Reshaping a nanobody interface against a bacterial monooxygenase

The starting design is a nanobody modelled against a mostly helical patch of an antibiotic biosynthesis monooxygenase from a Clostridiales bacterium. Its CDR2 loop makes much of the contact, joined by CDR1, CDR3 and the framework. All structures and outcomes here are computed predictions, judged at the interface, and none is measured.

Target sequence: MLVLNVYYKVKPGKREEFYEAVAQSGVAEASRQEAGNIKYDYFRATDDPDLLLLIEHWKDQEAFDFHIQQPHFKELGSIKEEYVTDTNIMKLEG

Starting nanobody sequence: QVQLQESGGGLVQAGGSLRLSCAASGSTLSNLNVGWYRQAPGKQREFVAISNKDYPVYAGSVKGRFTISRDNAKNTVYLQMNSLEPEDTAVYYCNVRKKGKLYWGQGTQVTVSA

Predicted complex (target, then binder):
Amino acid sequence: MLVLNVYYKVKPGKREEFYEAVAQSGVAEASRQEAGNIKYDYFRATDDPDLLLLIEHWKDQEAFDFHIQQPHFKELGSIKEEYVTDTNIMKLEG
Amino acid sequence: QVQLQESGGGLVQAGGSLRLSCAASGSTLSNLNVGWYRQAPGKQREFVAISNKDYPVYAGSVKGRFTISRDNAKNTVYLQMNSLEPEDTAVYYCNVRKKGKLYWGQGTQVTVSA
């Protein structure tokens, strides 16, 4: 199982707007419907109002490689360009 | 200011069909994602479908039964609902997001009898 913890640092005051853009684009739902997806969920940091965490679980690397070719992955990239100032990815295998 | 008007709701027997419309004024819909959501009594509002510019997305519970489509000339997005079930009973809302702001319609009631 491939686990990615993706920390998005969002422009000050824009965290909710960023999440609304992601939700309204359908990215999360499309990602959860991929055969290789086990988990795809967003979490707000309680102590940092500009930090949003995405937790992704994929069956294996092949499932993730398929995911990054999808239109909804590219859509997220476009939304990130508007809102996100830094991305930190912690990749774990289990 | 974007204004949205849902229509097409009503009472239908299980197995039946309805077509909902989301008509807009104050903005063109052609470049906007249009979402459909529903809320049953005592439940949280839930995602139904979204018309993304590149691909439609459906909730798992409606995939294969509901189809979203657009008529850009009429500035309207449709939700075709087939094989309706009593659990589809809810108020259905459309929304759009424009310039960082979310706009909702007032909703249209769909009631599916057993």
């Amino acid at each position: 199982m491939l686990v990615l913890n993706v920390y998005y640092k969002v422009k000050p005051g824009k965290r909710e707007e960023f999440y609304e853009a992601v939700a309204q684009s359908g990215v999360a739902e499309a990602s959860r419907q991929e055969a290789g997806n086990i988990k795809y969920d967003y979490f707000r940091a309680t102590d940092d109002p500009d930090l949003l965490l995405l937790i992704e679980h994929w069956k294996d690397q092949e499932a993730f490689d398929f995911h990054i070719q999808q239109p909804h992955f590219k859509e997220l990239g476009s939304i990130k360009e508007e809102y996100v100032t830094d991305t930190n990815i912690m990749k774990l295998e289990g | 200011q974007v204004q949205l008007q849902e229509s097409g709701g009503g009472l239908v027997q299980a197995g039946g069909s309805l077509r909902l419309s989301c008509a807009a004024s104050g903005s063109t819909l052609s470049n906007l994602n249009v979402g459909w959501y529903r809320q049953a009594p005592g439940k949280q509002r839930e995602f139904v479908a979204i018309s993304n510019k590149d691909y439609p997305v459906y909730a798992g519970s409606v995939k294969g039964r509901f189809t979203i489509s657009r008529d850009n000339a009429k500035n309207t997005v449709y939700l075709q609902m087939n094989s309706l079930e009593p659990e589809d009973t809810a108020v259905y809302y459309c929304n759009v997001r424009k310039k960082g702001k979310l706009y909702w319609g007032q909703g249209t009631q769909v009631t599916v009898s057993a």

Residues are numbered sequentially along each chain, without an antibody numbering scheme. Nanobody residues Asn33, Ile50, Asn52 and Arg97 gather around target Gln24 and Ser25. Nanobody Phe47, Val57, Tyr58 and Lys63 meet the target between Gly26 and Gln33, while nanobody Tyr55 rests on target Pro71 and His72. Each step mutates the current lead, the best nanobody so far, and is compared with it.

The first step puts aspartate in place of Asn31, a CDR1 residue with no steady target contact, and tyrosine in place of Arg97, which lies against target Ala21 and Gln24 and hydrogen bonds to target Tyr83. The pair is a probable impairment, so the starting design remains the lead. The variant has no reliable placement on the target, leaving the cause unclear.

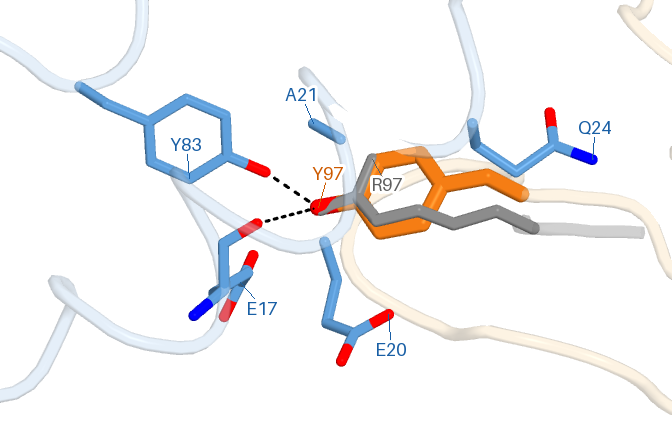
Tyrosine in place of Arg97 near target Ala21, Gln24 and Tyr83, with the old side chain gray, the new one orange and target residues blue. Each close-up shows one of several predicted models, with close polar atoms joined by dashes; the discussion ignores those that don't recur across predictions.

Next, CDR2 receives glutamine in place of Asn52, which hydrogen bonds to the backbone of target Ser25, and glutamine in place of Ala59, which grazes target Glu29 and Gln33. Predicted affinity falls sharply, and both are dropped. No dependable pose emerges. Each new side chain is longer, and either might crowd the interface.

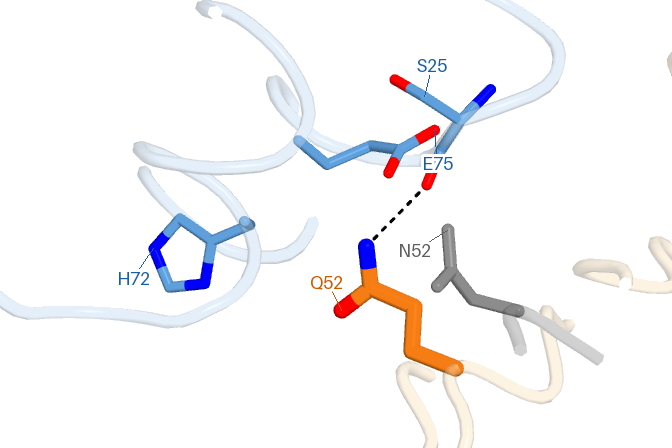
Glutamine in place of Asn52, with target Ser25, His72 and Glu75.

Now proline goes in place of Asp54, whose negative charge sits near that of target Glu75. This greatly weakens predicted binding and is set aside. The model cannot place the variant with confidence. Proline removes the like charge, but it also restricts the backbone, perhaps in a way this CDR2 turn cannot accommodate.

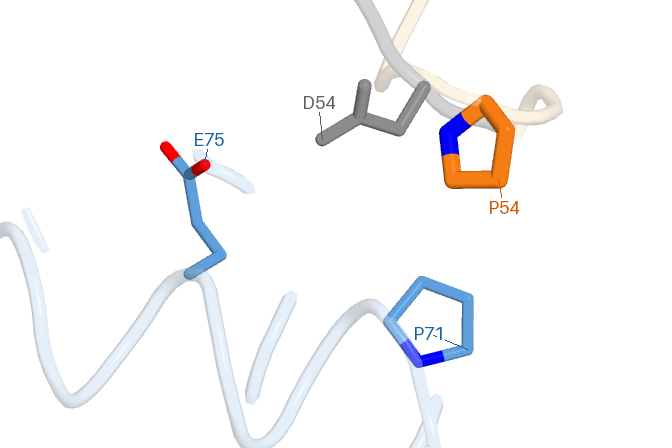
Proline in place of Asp54, overlaid on the earlier design's pose near target Pro71 and Glu75.

The following step pairs aspartate in place of Asn31, away from the contacts, with phenylalanine in place of Arg97, the partner of target Ala21, Gln24 and Tyr83. The nanobody is expected to bind more avidly, and this becomes the current lead. Asp31 makes no steady contact, while Phe97 gives up the bond to Tyr83 and lies along target Glu17, Glu20, Ala21 and Gln24. New hydrogen bonds join nanobody Tyr55 to the target Ser25 backbone, and the nanobody Asn95 backbone to target Gln24. Only a ring hydroxyl separates this variant from the first, suggesting that this helix face prefers a plain nonpolar ring.

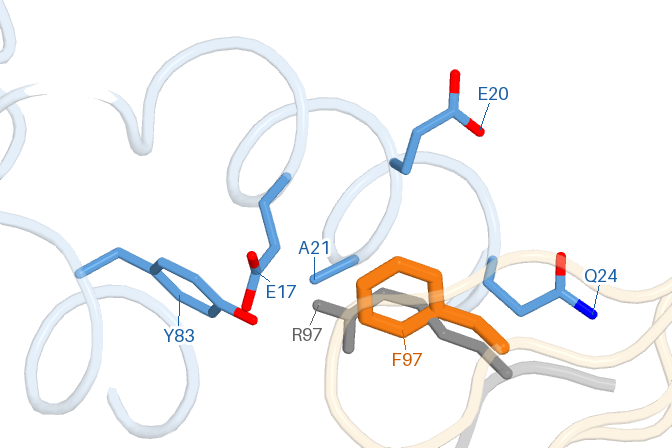
Phenylalanine in place of Arg97, with target Glu17, Glu20, Ala21, Gln24 and Tyr83.

Back in CDR2, valine goes in place of Ile50, which now touches target Gln24, and aspartate in place of Pro56, which has no steady contact. Together they increase predicted affinity and join the lead. Val50 settles against target Ser25, and Asp56 stays out of contact. Nanobody Asn52 loses its bond to Ser25, but nanobody Asp54 is no longer close to target Glu75. A small loop shift may ease that repulsion, though neither mutation can be credited alone.

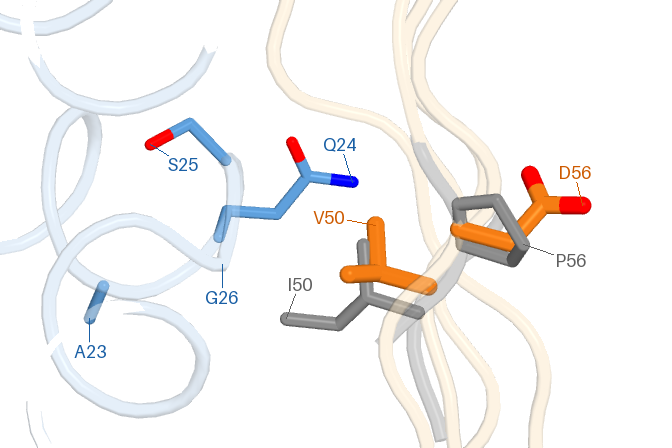
Valine in place of Ile50 and aspartate in place of Pro56, with target Ala23 through Gly26.

In CDR3, leucine goes in place of Asn95, which hydrogen bonds to target Gln24 through backbone and side chain, and isoleucine in place of Leu102, which leans on target Glu20 and Gln24. Predicted binding deteriorates badly, and the lead stands. The pose is uncertain. Leucine has no side-chain amide to pair with Gln24, a plausible cost, although the altered branching at 102 could also matter.

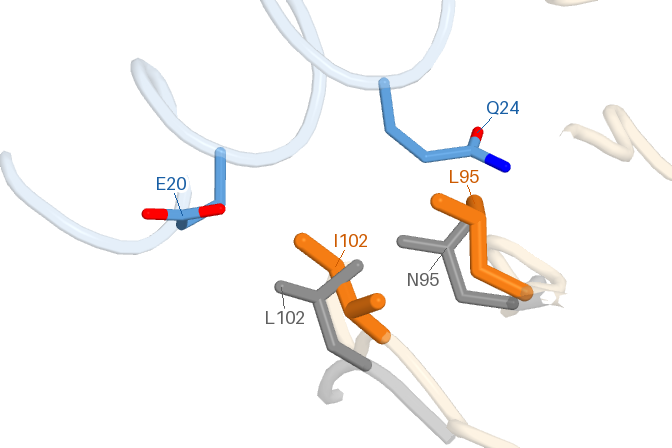
Leucine in place of Asn95 and isoleucine in place of Leu102, overlaid on the earlier design's pose near target Glu20 and Gln24.

Then comes aspartate in place of Tyr55, which bonds to the target Ser25 backbone and rests on target Pro71, His72 and Glu75. This is a probable severe impairment and is discarded. No convincing complex is predicted. Aspartate presumably cannot span both parts of the target as tyrosine does, and it would bring negative charge toward Glu75.

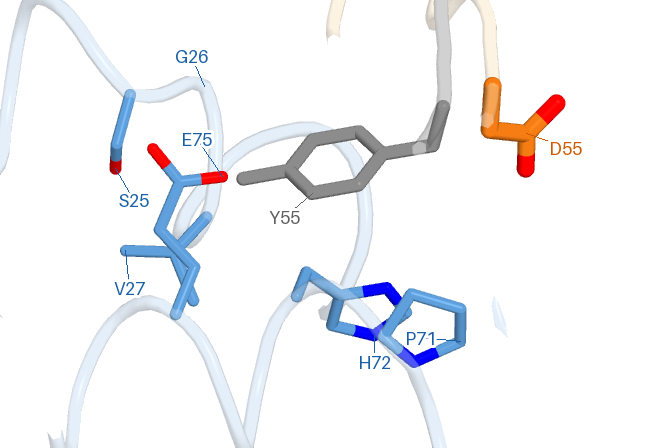
Aspartate in place of Tyr55, with target Ser25, Pro71, His72 and Glu75.

Another step puts isoleucine in place of that same bridging Tyr55 and leucine in place of Val57, which sits on target Glu29 and Ala30. The variant shows a large loss of predicted affinity and is not kept. Again the placement is unreliable. Isoleucine offers neither ring nor hydroxyl, and leucine may fit the helix less well than valine, but their effects cannot be separated.

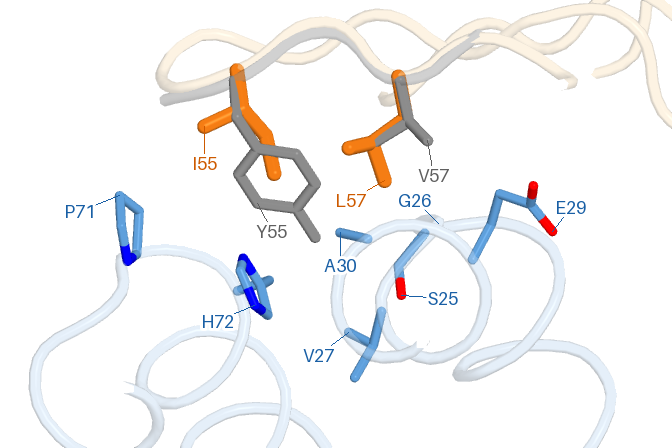
Isoleucine in place of Tyr55 and leucine in place of Val57, overlaid on the earlier design's pose near target Ser25, Glu29, Ala30, Pro71 and His72.

CDR1 now takes serine in place of Asn33, whose backbone bonds to target Gln24, and aspartate in place of Val34, which only brushes that glutamine. Modelled binding is much weaker, so the lead is unchanged. There is no trustworthy pose to inspect. The valine's position usually faces the nanobody core, where a charge could disturb the fold, and the shorter side chain at 33 may contribute too.

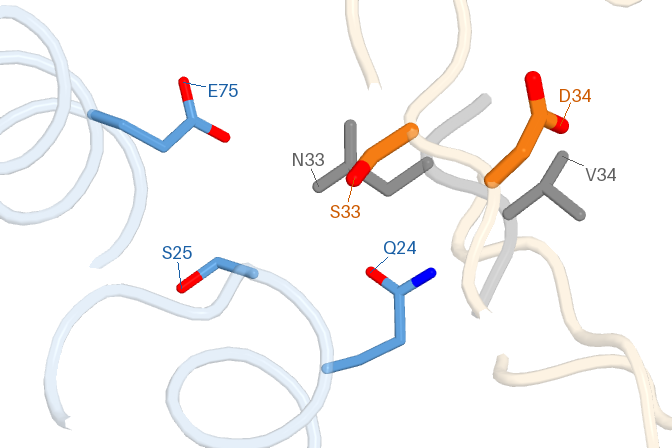
Serine in place of Asn33 and aspartate in place of Val34, with target Gln24, Ser25 and Glu75.

The next mutation is alanine in place of Tyr58, a CDR2 residue that bonds to target Gln33 through its backbone. The nanobody is predicted to bind more avidly, making this the current lead. Ala58 keeps the bond, which needs no ring. Nanobody Asn33 gains contact with target Ser25, and the nanobody Gly60 backbone bonds to target Glu29. Meanwhile, nanobody Asn52 loses a bond to target Glu75, and nanobody Leu102 leaves target Glu20. Removing bulk may let the neighboring backbone settle more favorably.

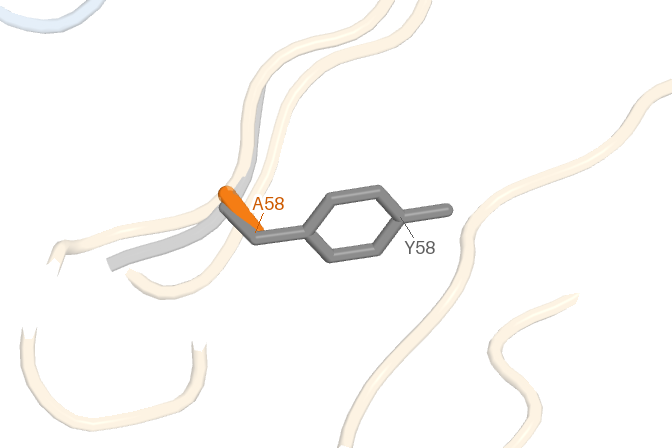
Alanine in place of Tyr58, with no target residue near enough to be drawn.

Histidine now goes in place of Asn33, which engages target Gln24, Ser25 and Glu75, and tryptophan in place of Tyr55, the bridge from target Ser25 to Pro71, His72 and Glu75. Predicted affinity decreases steeply, and neither is retained. His33 keeps its partners, and nanobody Lys63 gains a bond to target Gln33. Trp55 extends onto target Gly26, Val27 and Ala30 but lacks the bond to the Ser25 backbone. That bond may be worth more than the wider contact, although histidine could share the blame.

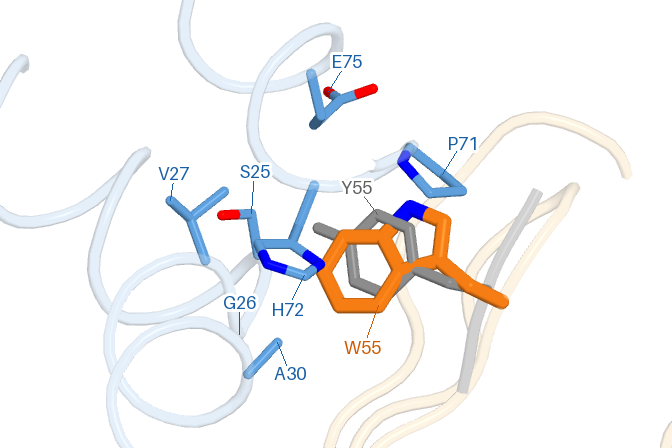
Tryptophan in place of Tyr55, with target Ser25, Gly26, Val27, Ala30, Pro71, His72 and Glu75.

In CDR1, serine goes in place of Thr28, which has no steady target contact. Predicted binding holds steady, and the lead keeps its threonine. Ser28 is also out of contact, so the missing methyl group probably matters little.

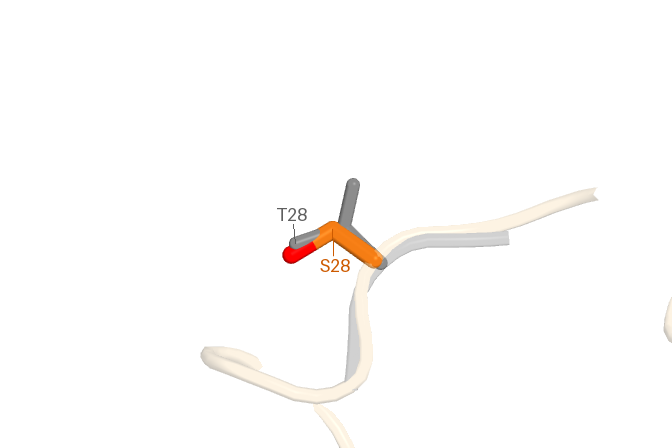
Serine in place of Thr28, with no target residue close enough to appear.

The next step combines serine in place of Ala59, at the fringe of target Glu29 and Gln33, with glycine in place of Leu102, which rests on target Gln24. This is a probable impairment and goes no further. Ser59 remains marginal, Gly102 only skims target Glu20, and nanobody Asn33 loses its packing on target Ser25. Uncovering Gln24 is a likely cost, though it is not tested alone.

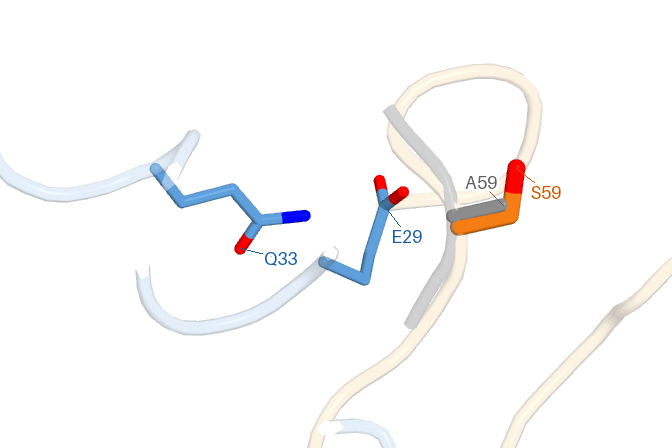
Serine in place of Ala59, with target Glu29 and Gln33.

CDR3 then receives tyrosine in place of Asn95, which hydrogen bonds to target Gln24, and histidine in place of Leu102, which lies against it. Computed affinity drops heavily, and the lead stays. Tyr95 touches Gln24 but bonds to target Glu20 instead, and His102 also moves to Glu20. Nanobody Asn33 and Val50 both lose their packing on target Ser25, suggesting that the rings disturb the close fit along this helix.

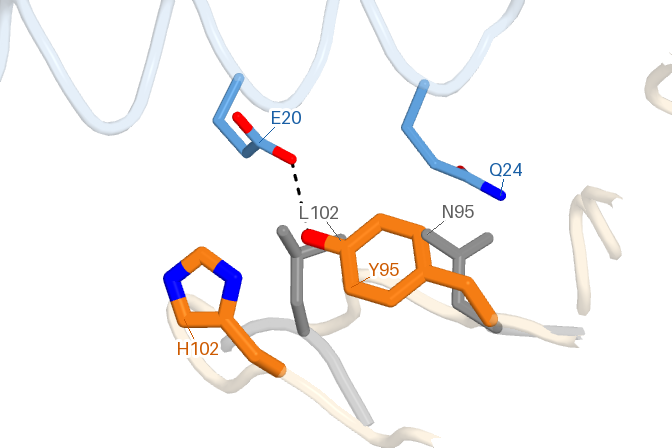
Tyrosine in place of Asn95 and histidine in place of Leu102, with target Glu20 and Gln24.

Now glutamine goes in place of Tyr55 and leucine in place of Asn95, the hydrogen bond partners of target Ser25 and Gln24, respectively. Predicted binding weakens greatly, and both are left behind. The variant finds no settled pose. Glutamine can hydrogen bond but lacks a ring to lay on target Pro71 and His72, while leucine cannot replace the asparagine's amide, so either could be responsible.

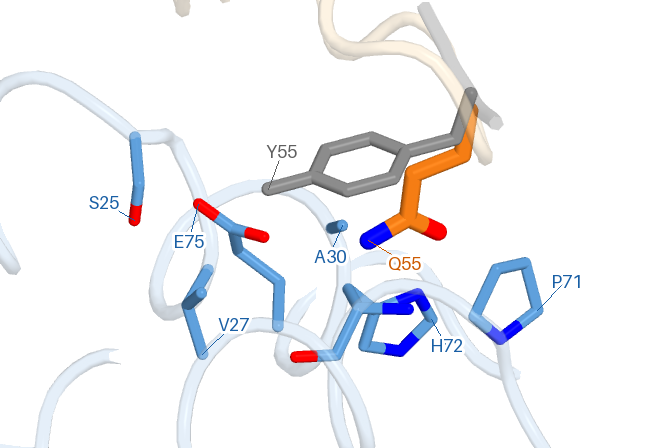
Glutamine in place of Tyr55, overlaid on the earlier design's pose near target Ser25, Pro71, His72 and Glu75.

Another step puts tyrosine back in place of Ala58, whose backbone bonds to target Gln33, and tyrosine in place of Phe97, which covers target Glu20, Ala21 and Gln24. The nanobody is expected to bind far less avidly, so the lead is retained. Tyr58 keeps the backbone bond, and Tyr97 adds hydrogen bonds to target Tyr83 and the target Glu17 backbone. However, the contacts of nanobody Asn33 with target Ser25 and nanobody Gly60 with target Glu29 disappear. Both arrived with Ala58, so its reversal probably contributes, and the added bonds do not compensate.

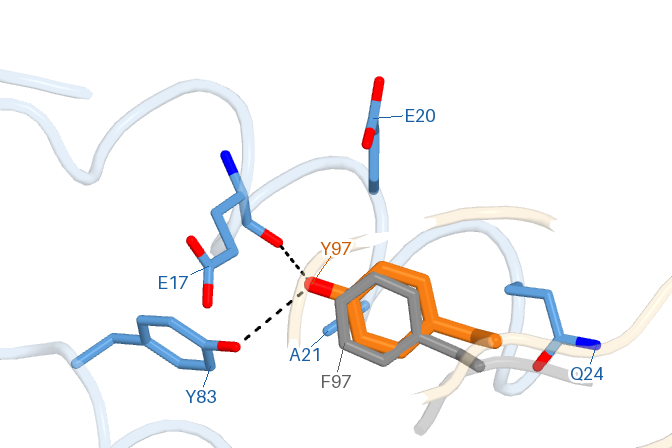
Tyrosine in place of Phe97, with target Glu17, Glu20, Ala21, Gln24 and Tyr83.

Threonine then goes in place of Val34, which lightly touches target Gln24. Predicted affinity is essentially unaltered, and the lead keeps valine. Thr34 makes the same slight contact, and nanobody Leu102 regains target Glu20. Threonine is uncharged and shaped like valine, which may explain why it is tolerated.

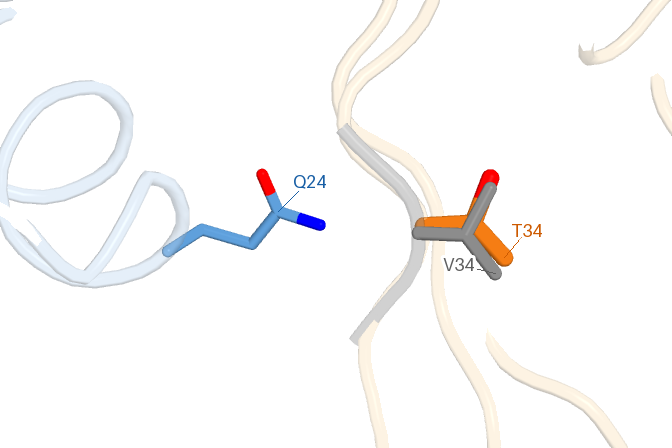
Threonine in place of Val34, with target Gln24.

The best design overall therefore carries aspartate in place of Asn31, valine in place of Ile50, aspartate in place of Pro56, alanine in place of Tyr58 and phenylalanine in place of Arg97. It is predicted to bind far better than the start, with moderate confidence in the modelled interface.

Final nanobody sequence: QVQLQESGGGLVQAGGSLRLSCAASGSTLSDLNVGWYRQAPGKQREFVAVSNKDYDVAAGSVKGRFTISRDNAKNTVYLQMNSLEPEDTAVYYCNVFKKGKLYWGQGTQVTVSA

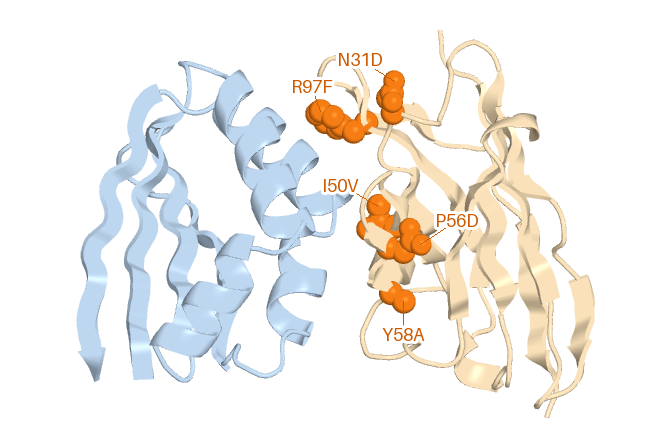
The final complex, with the target pale blue, the nanobody pale orange and side chains that differ from the start as orange spheres.

The predictions favor a nanobody that fits closely around target Gln24 and Ser25. That means asparagines at 33 and 95 for hydrogen bonding, valine at 50 and leucine at 102 for packing, and phenylalanine at 97 along target Glu20 and Ala21. They also favor tyrosine at 55, which both bonds to the Ser25 backbone and covers target Pro71 and His72. Toward target Glu29, Ala30 and Gln33, the preferred surface combines nanobody Phe47 and Val57 with small residues at 58 and 60 that bond through their backbones.

The same predictions argue against proline at 54, bulk at 58, tyrosine at 97 and replacing Tyr55. With less certainty, since those mutations come in pairs, they discourage charge at 34 and changes to Asn95 or Leu102. An added hydrogen bond or a larger ring appears to be a poor trade when it unsettles the fit around target Gln24 and Ser25.